# Fitting a nanobody to a GntR family regulator

This site on a GntR family transcriptional regulator from Bacillota mixes amides, hydroxyls and charges with nonpolar side chains, spread over helices and loops. A binder has to cover the nonpolar surface while replacing the hydrogen bonds that polar groups lose when water is displaced. All complexes here are modeled, and all binding outcomes are predictions drawn from them, not measurements.

Target sequence: MFRIDQRNSTPIYQQLVQEVKEAILKGLLRPSERLPSVRELAVQLTINPNTIQKSYQELERQGIIENLQGKGTFVAEHYRPTKDRERLSILKDDLRRILVDAHYLGLNEDELLRMVEQLLTELKMGEDNR

Starting nanobody: QVQLQESGGGLVQAGGSLRLSCAVSGSIFGITSLGWYRQAPGKQREFVASITSDGTTFYRDSVKGRFTISRDNAKNTVYLQMNSLKPEDTAVYYCNADQEVSGSYNPFAEYWGQGTQVTVSS

Structure prediction before any mutation:
């Protein structure tokens, strides 16, 4: 279900958070669906349980998943974005860096916009399953 | 920045024991987990054992009961006592640390040592 590439310079924590978010966006995990326990996922992925615990805590802080005591961890039934202005500012700075890099890779505006459209389609962000 | 230095690897006969050490230095505030992964040739790196800042331990099922992780906070060192070693335990063993980083979009940093070879002969 989740793919972690330990050859990737991206930390395992970041990869796991991204994989869960993408699975939800793509409809592979539906609202109220149960996620594997920390232990189950650590065995499946052969990674430190503490790393998974921290990943689940961050996803819960963002409102993407819910931990129901005694029942497990679930995809949030009604996603409610956290108004996190600091995270939005950091996101904008990251996007600025990406756009500068795109310029030096020779991408013009139309090519960049087509790339964005393709990625949004791959992530199913325009789907009517709200 | 956190720096991790492993020691204690070597060649040992099956059934034998080794103790790995990992010295932790640098900006160590906020480390939440210290542990060990291993990688055999041609295989993915796999979790072995970890210990959290509050002393909670985790073990891969295949080493539970044979390996013991411990830490000495005064020396900033984590240890992996490996008993009843099997040829299947042959790998490069990597020390690993997770650190909580405040004020970051990515609130955790991850560090790795250079690795120490453990070879278990039959």
């Amino acid at each position: 279900m989740f793919r972690i590439d330990q050859r990737n310079s991206t930390p395992i924590y970041q990869q796991l958070v991204q994989e869960v978010k993408e699975a939800i966006l793509k409809g592979l995990l539906r609202p109220s669906e149960r996620l594997p326990s920390v232990r189950e996922l650590a065995v499946q992925l052969t990674i430190n349980p503490n790393t998974i615990q921290k990943s689940y805590q961050e996803l819960e802080r963002q409102g993407i998943i819910e931990n129901l005591q005694g029942k497990g961890t679930f995809v949030a039934e009604h996603y409610r974005p956290t108004k996190d202005r600091e995270r939005l500012s950091i996101l904008k700075d990251d996007l600025r860096r990406i756009l500068v890099d795109a310029h030096y890779l020779g991408l013009n505006e139309d090519e960049l916009l087509r790339m964005v459209e393709q990625l949004l389609t791959e992530l199913k962000m325009g789907e009517d399953n709200r | 920045q956190v720096q991790l230095q492993e020691s204690g690897g070597g060649l040992v006969q099956a059934g034998g024991s080794l103790r790995l050490s990992c010295a932790v230095s640098g900006s160590i505030f906020g480390i939440t987990s210290l542990g060990w992964y291993r990688q055999a040739p041609g295989k993915q790196r796999e979790f072995v054992a970890s210990i959290t800042s509050d002393g909670t331990t985790f073990y891969r099922d295949s080493v539970k009961g044979r390996f013991t992780i411990s830490r000495d906070n005064a020396k900033n060192t984590v240890y992996l006592q490996m008993n009843s070693l099997k040829p299947e335990d042959t790998a490069v063993y990597y020390c690993n640390a997770d650190q909580e980083v405040s004020g970051s979009y990515n609130p955790f940093a991850e560090y790795w040592g250079q690795g120490t070879q453990v070879t278990v002969s039959s």

Numbering is sequential along each chain, not by an antibody scheme. At the start, the nanobody's CDR1, CDR2 and framework gather around target T46 through N50, while CDR3 reaches target P11 through Q14, T51, K54, R87 and I90.

## 1. D98I

In CDR3, D98 hydrogen-bonds to target T51. D98I is a predicted loss for binding, so the starting design stays. Isoleucine packs against T51 and binder P107 gains contact with target E58, but this packing probably cannot repay the missing hydrogen bond.

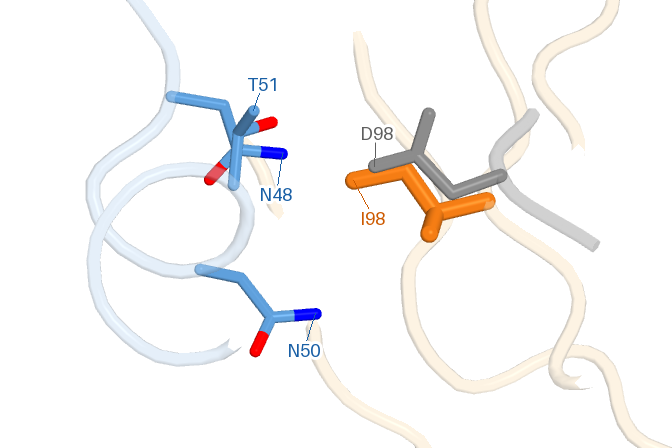
D98I beside target N48, N50 and T51, with the old side chain gray, the new one orange and target residues blue. Here and below, any dashes link polar atoms that lie close in one sampled model; the text counts only contacts that most of the models share.

## 2. F58H and E110G

F58 in CDR2 rests on target P49, while E110 in CDR3 lies against target P11 and I12 and hydrogen-bonds to the I12 backbone. Evaluated in the model, the pair hurts binding badly and is dropped. No reliable pose emerges. Glycine cannot supply the side-chain hydrogen bond and histidine is more polar than phenylalanine, so either swap could be responsible.

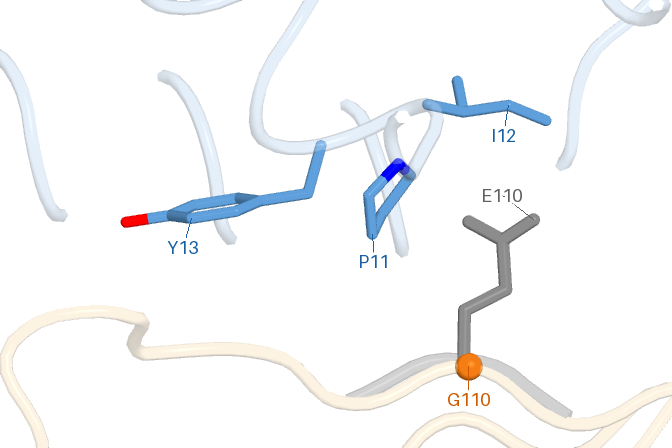
E110G laid onto the earlier pose, near target P11, I12 and Y13.

## 3. S33E

S33 in CDR1 hydrogen-bonds to target N48 and touches target N50. As a variant of the starting design, S33E is predicted to be a much weaker binder and is set aside. Its placement on the target is uncertain. A long, charged side chain may fit poorly against these amides.

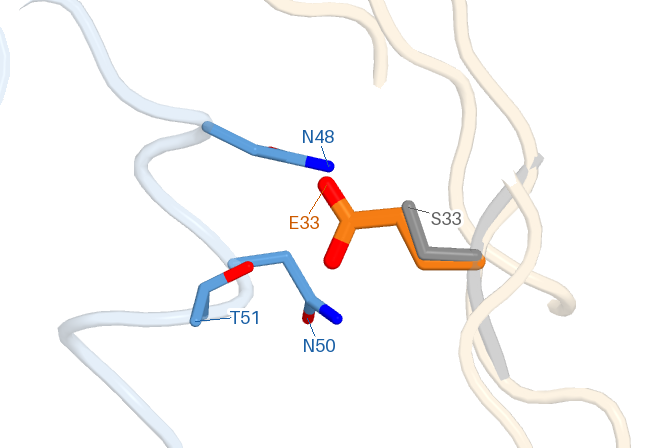
S33E laid onto the earlier pose, near target N48, N50 and T51.

## 4. Y105N and F108I

Both aromatics sit in CDR3, Y105 against target R87 and I90, and F108 against target Y13 and K54. Predicted affinity after the two swaps stands above that of the starting design, and both carry forward.

N105 keeps the packing and adds hydrogen bonds with R87 that involve each residue's backbone. I108 retains Y13 but leaves K54, and framework R45 gains a hydrogen bond to the target Q6 backbone. The added bonds may explain the gain, though neither swap can be credited alone.

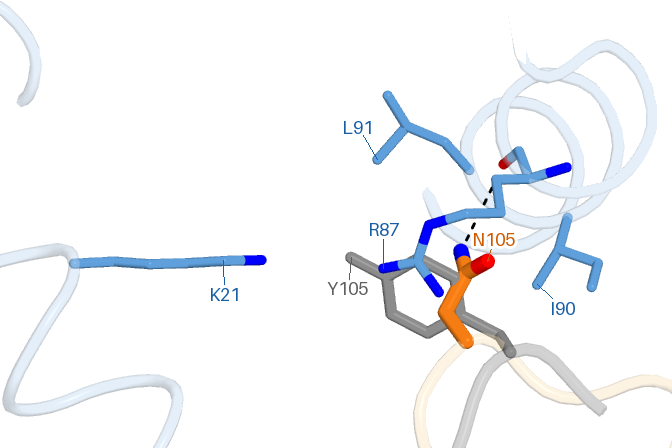
Y105N with target K21, R87, I90 and L91.

## 5. F58R and E100R

Binder F58 now covers target P49 and N50, and E100 in CDR3 forms a salt bridge with target K54. The double swap is a large predicted loss for binding and is discarded. The model cannot place it with confidence. Charge repulsion from K54, lost aromatic packing or both could be at work.

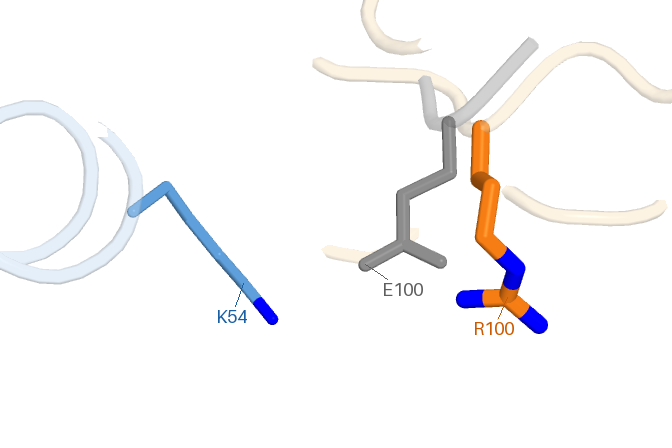
E100R laid onto the earlier pose, near target K54.

## 6. S104V and I108N

In CDR3, S104 grazes target I90 and I108 leans on target Y13. When binding is computed, these swaps hurt it severely, and neither is kept. There is no dependable pose to inspect. Asparagine is plausibly a poor partner for the Y13 ring, but the valine may also contribute.

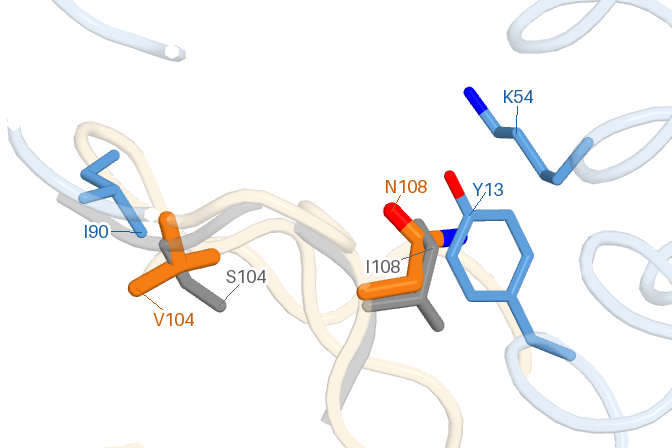
I108N and S104V with target Y13, K54 and I90.

## 7. N106Y

N106 in CDR3 packs against target Q14. As a variant of the best design so far, N106Y is a stronger predicted binder, and it carries forward. Tyrosine spans target Y13, Q14 and V17 and hydrogen-bonds to target Q18. It likely suits this helix because the ring covers nonpolar surface while the hydroxyl reaches a polar partner.

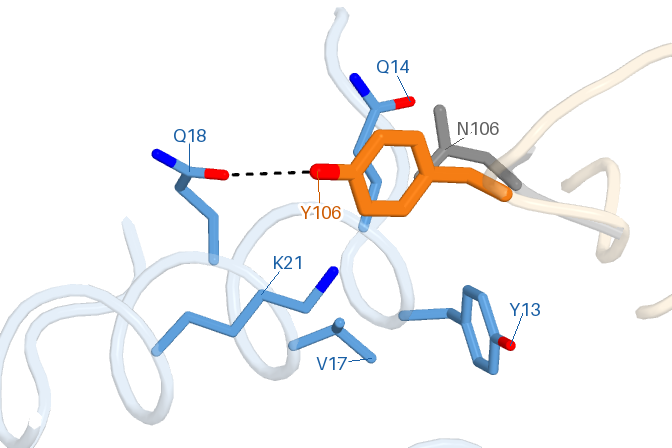
N106Y with target Y13, Q14, V17, Q18 and K21.

## 8. N105D

Binder N105 hydrogen-bonds with target R87 and packs against both it and target I90. Modeled affinity after N105D stands below that of the best design so far, so asparagine stays.

A salt bridge to R87 replaces those contacts. Elsewhere, binder P107 meets target E58 and binder E110 bonds to the target Y13 backbone. Aspartate lacks asparagine's side-chain hydrogen-bond donor, and charge pairing apparently does not make up for the lost bonds and packing.

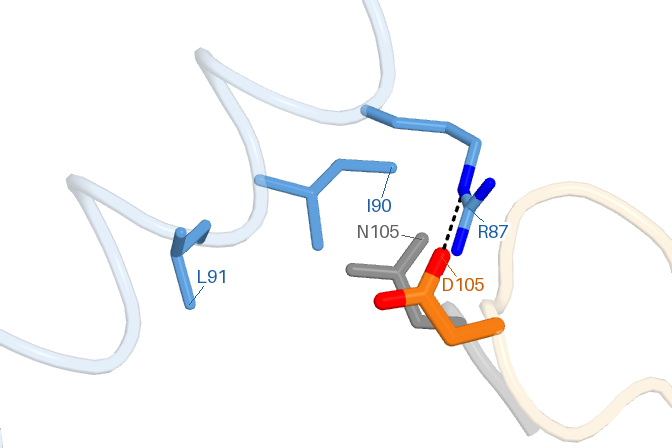
N105D with target R87, I90 and L91.

## 9. P107Y

P107 in CDR3 sits against target Y13. P107Y is a heavy loss for predicted binding, and proline remains. The tyrosine only brushes Y13. Although binder I108 gains target K54, binder N105 loses its packing and a hydrogen bond with target R87, and binder Y106 loses target Q14. Proline's rigidity probably holds these neighbors in position.

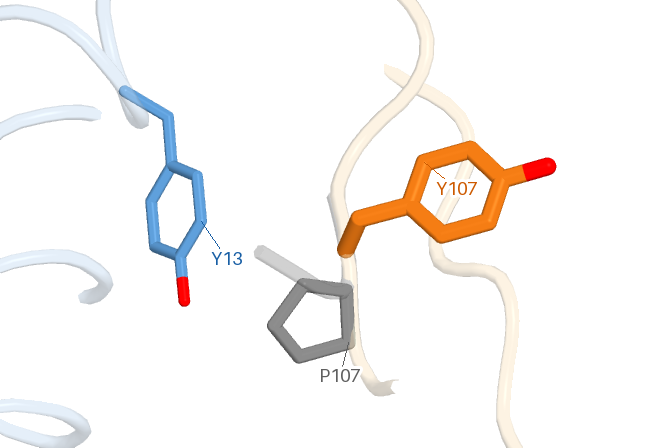
P107Y with target Y13.

## 10. G103I

G103 in CDR3 makes only glancing contact with target I90. In the computed evaluation, G103I hurts binding greatly and is left behind. Isoleucine finds no lasting partner, and binder N105 loses its bond to the target R87 backbone, though binder P107 gains target E58. Glycine may permit a loop shape that a branched residue resists.

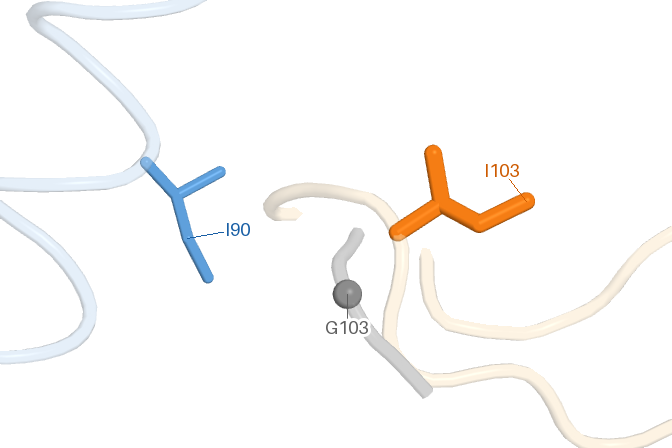
G103I with target I90.

## 11. S33N

Binder S33 still hydrogen-bonds to target N48 and rests against target N50. S33N is expected to be a weaker binder than the best design so far and is not adopted. Asparagine scarcely contacts either residue. Binder Y37 and T52 lose their packing against N48 and N50 respectively, and binder D98 loses its bond to target T51, suggesting that extra bulk unsettles the whole patch.

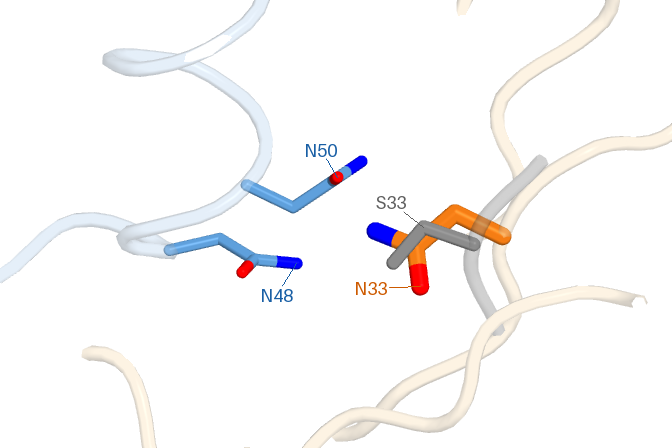
S33N with target N48 and N50.

## 12. S33T

This swap adds a methyl group to the same binder serine, beside target N48 and N50. Computed affinity after S33T stands below that of the best design so far, so serine stays.

Threonine hydrogen-bonds to N50 instead of N48, and the same neighboring contacts vanish as with asparagine. Binder T32 and I108 gain target K54, and binder W112 gains target I12, without offsetting the loss. Even a methyl seems too much here.

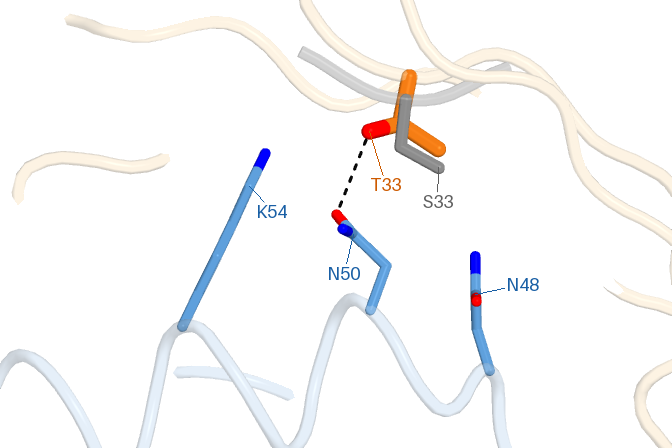
S33T with target N48, N50 and K54.

## 13. D98E

Binder D98 hydrogen-bonds to target T51, and this swap lengthens it by a methylene. D98E is a predicted gain for binding and carries forward. Glutamate both bonds to T51 and packs against it, although binder S33 stops packing against target N50. The combination probably matters, since aspartate offers only the bond and isoleucine only the packing.

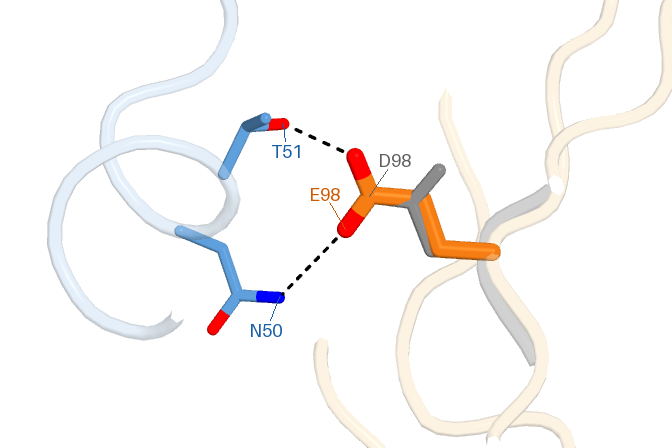
D98E with target N50 and T51.

## 14. Y106L

Binder Y106 covers target Y13, Q14 and V17 and hydrogen-bonds to target Q18. On evaluation, Y106L sharply hurts predicted binding, so tyrosine is retained. Leucine keeps the packing partners and binder E110 gains packing against target I12, but the Q18 bond disappears. That bond, perhaps together with the flat ring, appears central to tyrosine's advantage.

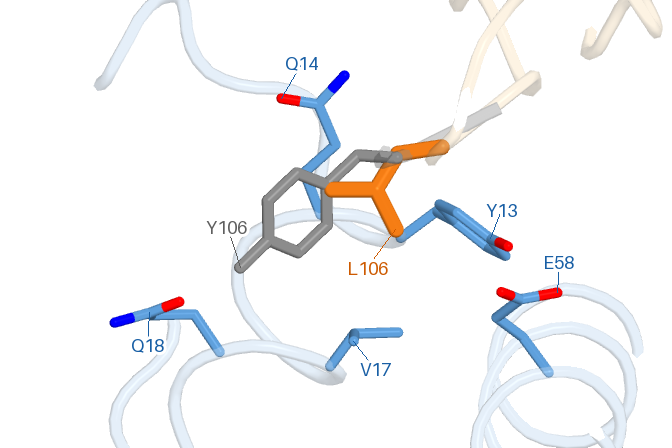
Y106L with target Y13, Q14, V17, Q18 and E58.

## 15. I108L

Binder I108 lies against target Y13. As a variant of the best design so far, I108L is predicted to bind about equally well, and isoleucine stays. Leucine reaches both Y13 and target K54. Binder T32 also meets K54, while target N50 regains binder S33 and loses binder F58. These shifts seem to balance, with either aliphatic side chain serving Y13.

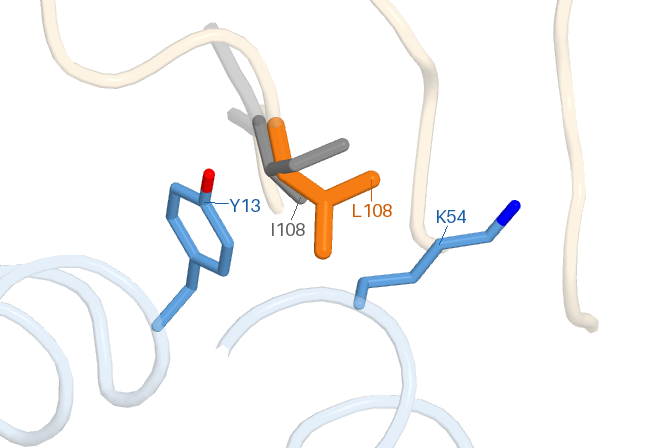
I108L with target Y13 and K54.

## The resulting design

The best design overall is design 13, carrying D98E, Y105N, N106Y and F108I, all in CDR3. It is predicted to bind far better than the start, and its interface is modeled with confidence.

Final sequence: QVQLQESGGGLVQAGGSLRLSCAVSGSIFGITSLGWYRQAPGKQREFVASITSDGTTFYRDSVKGRFTISRDNAKNTVYLQMNSLKPEDTAVYYCNAEQEVSGSNYPIAEYWGQGTQVTVSS

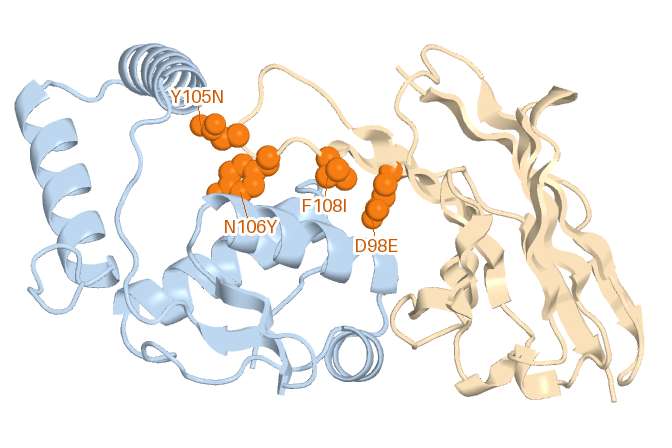
The whole final complex, with the target pale blue, the binder pale orange and side chains that differ from the start as orange spheres.

## What this target wants

Around target T46 through T51, the predictions favor a small serine at binder position 33 and a glutamate at 98 that both bonds and packs. Binder Y37, F47, S50 and T52 complete this patch, with binder R45 and D61 engaging target Q6 and R39, though no swap tests them.

Along the target helix from Y13 to Q18, they favor a ring with a hydrogen-bonding tip at binder 106, proline at 107 and a nonpolar side chain at 108. Near target R87 and I90, they favor a neutral amide at binder 105 and glycine at 103. Keeping binder F58, E100 and E110 looks prudent, although that evidence comes only from paired swaps.

The predictions disfavor enlarging binder 33, making 98 or 106 purely aliphatic, putting a negative charge at 105, and placing bulky residues at 103 or 107, where glycine and proline appear to shape CDR3.